The target was small ribosomal subunit protein bS6 from Microscilla.

Target sequence: MHLNNYETVFILTPVLSDEQIKDTVEKFQKILADNGAEIVHVDHWGMKKLAYPIKKKTSGVYTVVEFKAPSTIVKALETEYRRDERVMRHICIVLDKHAVAYNEKKRRKLSDKKVDEAATTEEK

Starting antibody Fv, numbered sequentially along each chain: VH: EVQLVESGGGLVQPGGSLRLSCAASGFTFDDYVIHWVRQAPGKGLEWVASIYPGEGDTYYADSVKGRFTISADTSKNTAYLQMNSLRAEDTAVYYCARDDPSSSFGGFDYWGQGTLVTVSS VL: DIQMTQSPSSLSASVGDRVTITCRASQSILMFLAWYQQKPGKAPKLLIYSASRLQSGVPSRFSGSRSGTDFTLTISSLQPEDFATYYCQQFFGGQLTFGQGTKVEIK

All structures and binding changes here are computational predictions, not experimental observations.

## Round 1: Heavy-chain 105, light-chain 53

Changing heavy-chain phenylalanine 105 to tyrosine and light-chain arginine 53 to proline was predicted to be beneficial, and the pair became the reference. Tyr105 largely gave up phenylalanine's packing on target Arg89, His90 and Ile91. Pro53 rested on target Ile93, losing arginine's contacts with Ile91 and Cys92. Meanwhile, heavy-chain Glu55 and Asp57 gained polar bonds to target Lys56. Neither edit could be credited alone.

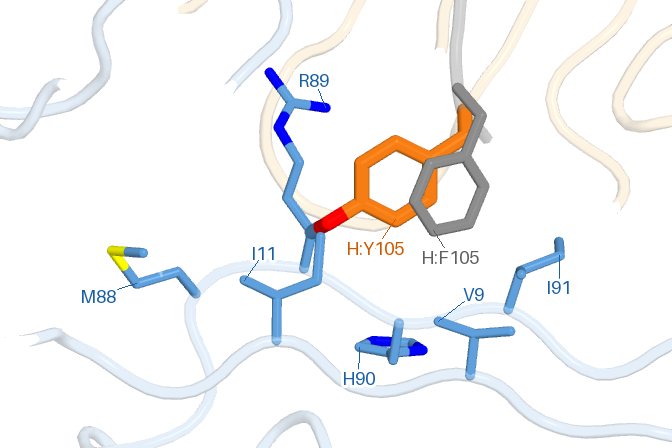
Heavy-chain phenylalanine 105 to tyrosine near target Arg89, His90 and Ile91, with the old side chain gray, the new orange and target residues blue. In every panel, a dashed line is a polar contact in that particular model; the text follows the consensus of the predictions, so the two can differ.

## Round 2: Heavy-chain 33 and 56

Heavy-chain valine 33 to glycine, with heavy-chain glycine 56 to asparagine, ranked far lower than the reference. Val33 had packed against target Tyr52, while Gly56 only grazed target Lys56. Removing valine's side chain may have left the ring unsupported, but the variant could not be placed reliably on the target.

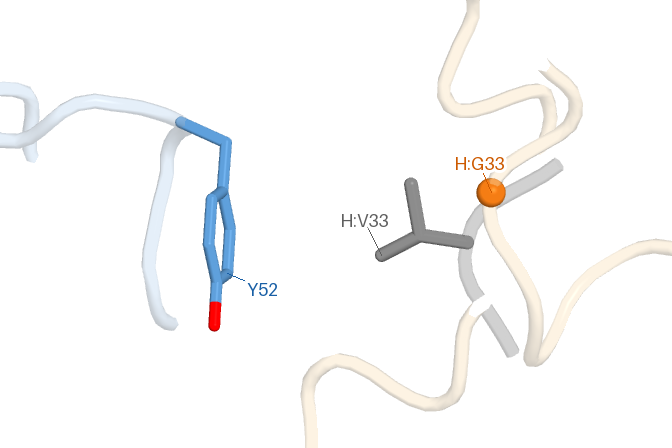
Heavy-chain valine 33 to glycine, beside target Tyr52.

## Round 3: Heavy-chain 55

Heavy-chain glutamate 55 to tyrosine came out far ahead in the prediction and joined the reference. Both residues packed on target Lys55 and hydrogen-bonded through their backbone to Lys56. The ring may have offered lysine's long hydrocarbon stem a better surface. Packing also spread elsewhere: heavy-chain Pro101 reached target Tyr52, heavy-chain Ser104 reached Ile91, and light-chain Phe32 reached Val9.

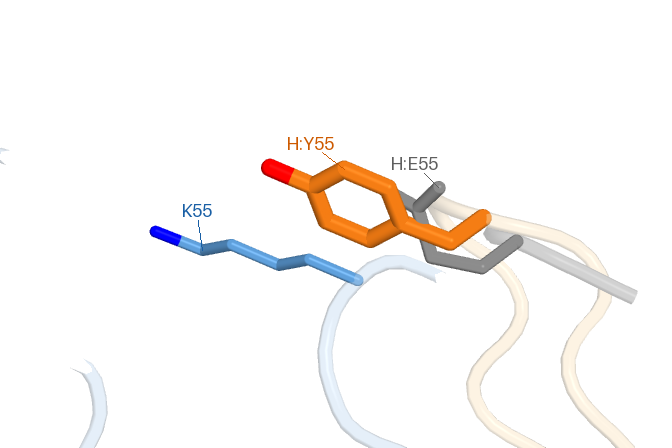
Heavy-chain glutamate 55 to tyrosine, beside target Lys55.

## Round 4: Light-chain 31 and 93

Light-chain methionine 31 to asparagine, plus light-chain glycine 93 to phenylalanine, was computed to be strongly unfavorable. Met31 had lain across target Glu7, Val9, Ile91 and Ile93. The shorter, polar asparagine hydrogen-bonded to Glu7 but left Val9 and Ile91, probably a poor trade on these hydrophobic strands. Phe93 leaned on target Lys49, where glycine had only brushed Ala51.

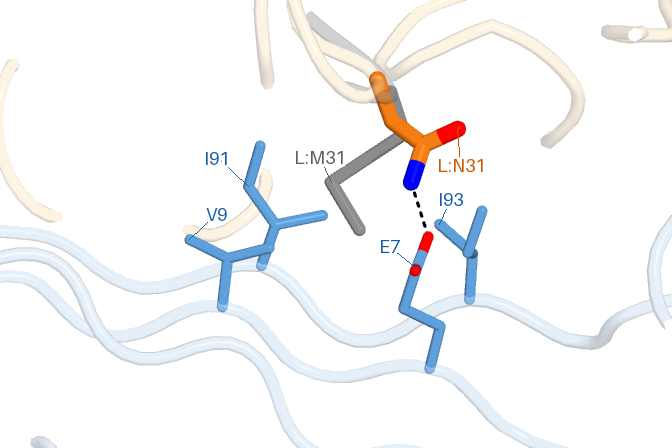
Light-chain methionine 31 to asparagine, with target Glu7, Val9, Ile91 and Ile93.

## Round 5: Light-chain 94

Light-chain glycine 94 to valine was predicted to be deleterious. Glycine had scarcely met target Ala51, whereas valine packed on Lys49. However, heavy-chain Ser104 lost its backbone hydrogen bond with target His90 and its packing on Ile91, suggesting that the added bulk shifted the fit.

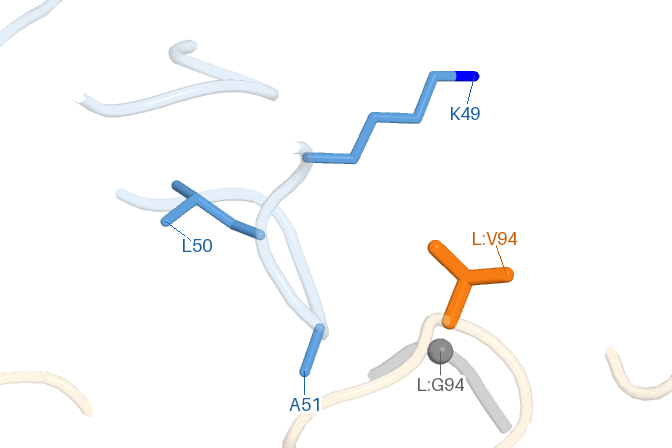
Light-chain glycine 94 to valine, near target Lys49, Leu50 and Ala51.

## Round 6: Heavy-chain 103

Heavy-chain serine 103 to arginine was predicted to be neutral and was not kept. Serine had only skimmed target residues 89 to 91. Arginine brought its positive charge near target Arg82, and neighboring heavy-chain residues lost polar bonds to target Glu78, Arg89 and His90. The contacts did not explain why this was tolerated.

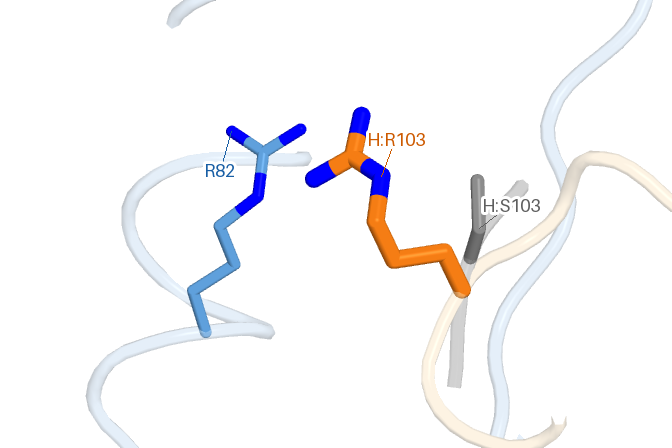
Heavy-chain serine 103 to arginine, near target Arg82.

## Round 7: Light-chain 96

Light-chain leucine 96 to threonine ranked lower. Leucine had packed against target Tyr52, but the smaller, more polar threonine merely grazed Ala51. Heavy-chain Ser102 and Ser104 also lost hydrogen bonds to target His90. New contacts elsewhere, including heavy-chain Asp99 packing on target Tyr52, apparently did not compensate.

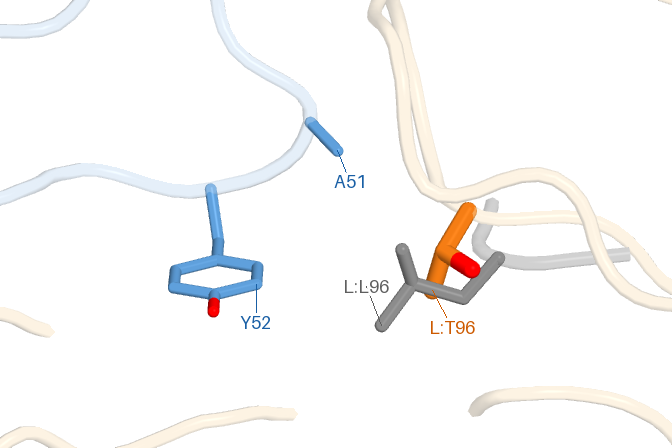
Light-chain leucine 96 to threonine, with target Ala51 and Tyr52.

## Round 8: Light-chain 31 and 92

Together, light-chain methionine 31 to histidine and light-chain phenylalanine 92 to valine came out far behind in the prediction. Histidine retained methionine's hydrophobic partners and hydrogen-bonded to target Glu7. Valine lost phenylalanine's packing on target Trp45 and Tyr62, and heavy-chain Asp99 lost its salt bridge to target Arg89. The missing aromatic ring was a plausible cause, though not an isolated one.

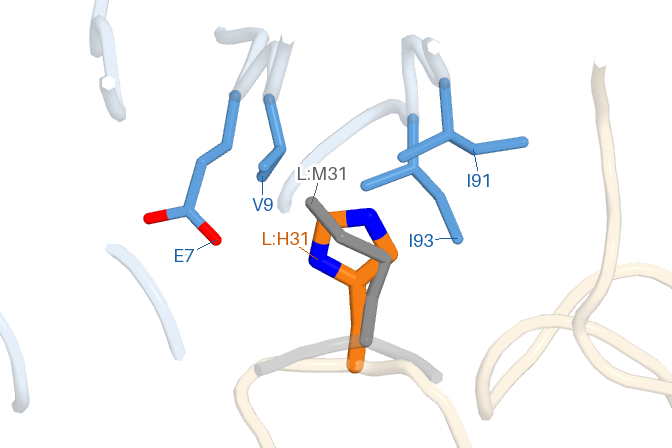
Light-chain methionine 31 to histidine, with target Glu7, Val9, Ile91 and Ile93.

## Round 9: Light-chain 31 and 32

Light-chain methionine 31 to asparagine, now with light-chain phenylalanine 32 to tyrosine, was predicted to be highly damaging. Asparagine again traded hydrophobic coverage for a bond to target Glu7. Tyr32 kept target Ile91 and reached Arg89 but abandoned Val9, Ile11 and Tyr62, perhaps because its hydroxyl suited that nonpolar surface poorly.

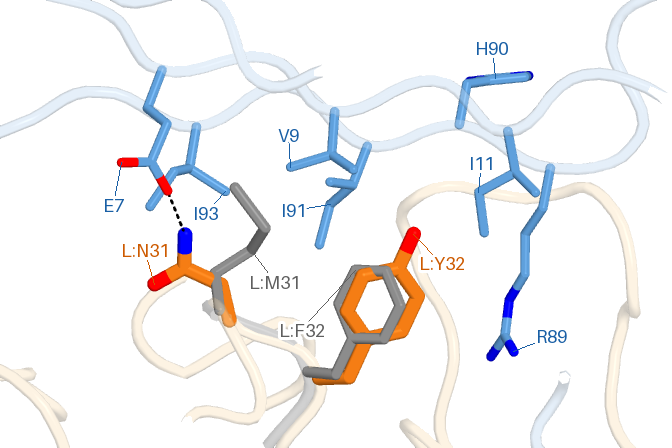
Light-chain phenylalanine 32 to tyrosine and methionine 31 to asparagine, near target Val9, Ile11, Arg89 and Ile91.

## Round 10: Light-chain 31 and 92

Pairing light-chain methionine 31 to asparagine with light-chain phenylalanine 92 to lysine ranked far lower. Lysine still packed on target Trp45 and Tyr62 and added a backbone hydrogen bond with Ala51, though a flexible, charged chain may replace a ring poorly. Asn31 once more lost target Val9 and Ile91, a recurring loss that cast suspicion on it without proving it responsible.

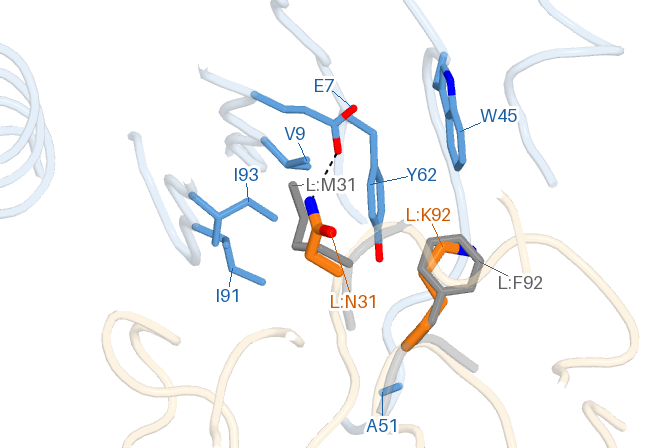
Light-chain phenylalanine 92 to lysine and methionine 31 to asparagine, near target Glu7, Val9, Trp45 and Tyr62.

## Round 11: Heavy-chain 59, light-chain 53

Heavy-chain tyrosine 59 to valine, with light-chain proline 53 to arginine, was computed to be favorable, and both entered the reference. Valine preserved the packing on target Tyr52 and Pro53. The restored arginine kept proline's contact with target Ile93, regained the hydrogen bond to the Cys92 backbone and formed a salt bridge with Glu78. Those bonds may have helped, although the edits were not separated.

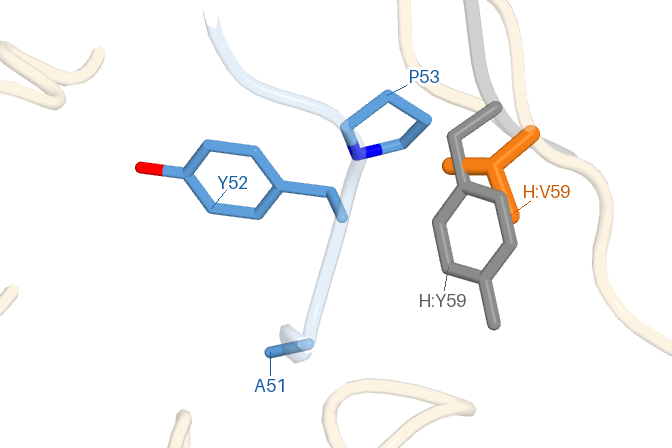
Heavy-chain tyrosine 59 to valine, with target Ala51, Tyr52 and Pro53.

## Round 12: Heavy-chain 57, light-chain 31

Heavy-chain aspartate 57 to threonine and light-chain methionine 31 to valine were predicted to be severely deleterious together. Asp57 had packed on target Pro53 and Lys56 and hydrogen-bonded to the backbone of Lys55 and Lys56. Threonine lacks that carboxylate, and valine lacks methionine's reach, but no trustworthy binding arrangement emerged to show which mattered.

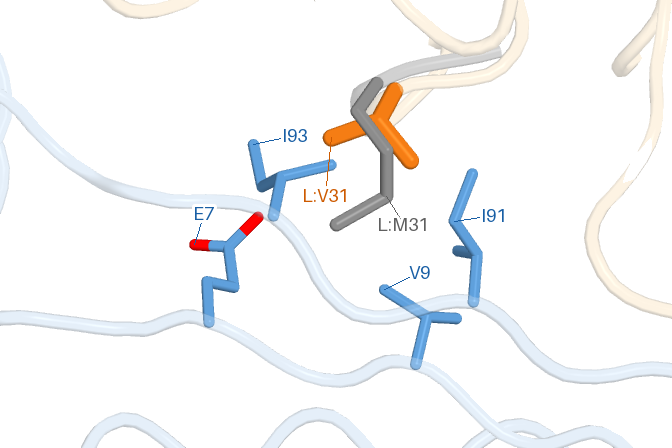
Light-chain methionine 31 to valine, with target Glu7, Val9, Ile91 and Ile93.

## Round 13: Heavy-chain 57 and 99

Combining heavy-chain aspartate 57 to threonine with heavy-chain aspartate 99 to glutamine also came out far behind in the prediction. Asp99 had hydrogen-bonded to target Tyr52 and formed a salt bridge with Arg89. Removing two negative charges facing basic residues was plausibly costly, but the modelled complex was too uncertain to assign new contacts.

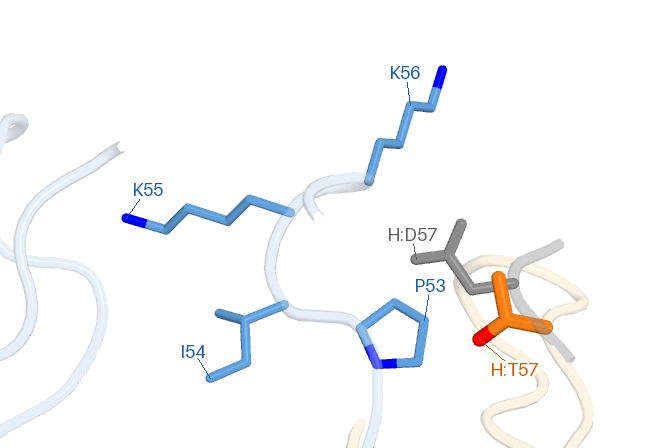
Heavy-chain aspartate 57 to threonine, beside target Pro53, Ile54, Lys55 and Lys56.

## Round 14: Heavy-chain 101, light-chain 92

Heavy-chain proline 101 to leucine, plus light-chain phenylalanine 92 to lysine, ranked far lower. Leu101 kept target Tyr52 but lost proline's packing on Ile54 and backbone bond to Arg89, while Lys92 kept target Tyr62 but lost Trp45. Heavy-chain Asp99 and Asp100 also released target Arg89, suggesting that proline's rigidity had helped shape their loop.

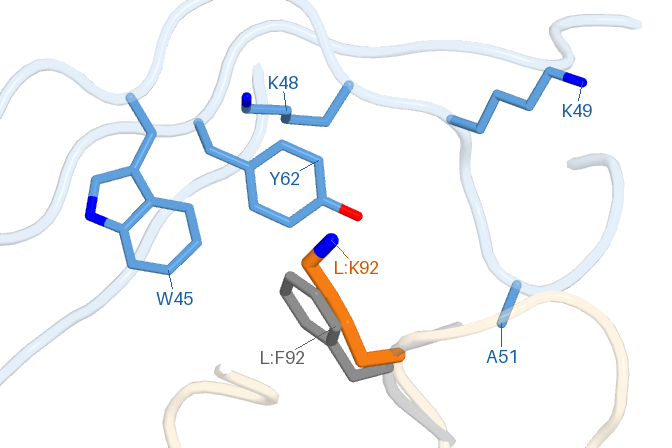
Light-chain phenylalanine 92 to lysine, near target Trp45, Lys49 and Tyr62.

## The final design and the target's preferences

The best design was the reference from round 11, which ranked far higher than the start and had a confidently predicted interface. It carried heavy-chain Tyr55, Val59 and Tyr105, with the light chain back at its original sequence.

Final sequence: VH: EVQLVESGGGLVQPGGSLRLSCAASGFTFDDYVIHWVRQAPGKGLEWVASIYPGYGDTVYADSVKGRFTISADTSKNTAYLQMNSLRAEDTAVYYCARDDPSSSYGGFDYWGQGTLVTVSS VL: DIQMTQSPSSLSASVGDRVTITCRASQSILMFLAWYQQKPGKAPKLLIYSASRLQSGVPSRFSGSRSGTDFTLTISSLQPEDFATYYCQQFFGGQLTFGQGTKVEIK

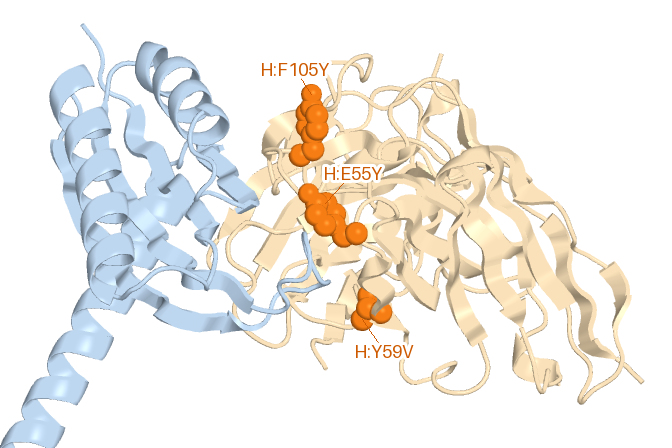
The final complex, with the target pale blue, the binder pale orange and side chains that differ from the start as orange spheres.

Along the target's 52 to 56 loop, the predictions favored nonpolar support for Tyr52 from heavy-chain Val33, Val59 and Pro101 and light-chain Leu96. They also favored an aromatic ring at heavy-chain 55 against target Lys55, the clearest single-edit gain.

On the target's strands, they favored hydrophobic light-chain residues: Leu30, Met31 and Phe32 over Val9, Ile11, Val64, Ile91 and Ile93, and Phe92 against Trp45 and Tyr62. The preferred design paired heavy-chain Asp57 and Asp99 with target Lys56 and Arg89, and light-chain Arg53 and Arg66 with target Glu78 and Glu7.

The predictions argued against valine's bulk at light-chain 94 and a small polar residue at light-chain 96. With less certainty, since the edits came in pairs, they discouraged trading hydrophobic coverage for a hydrogen bond, removing those aspartates, or replacing heavy-chain Val33, heavy-chain Pro101 or light-chain Phe92.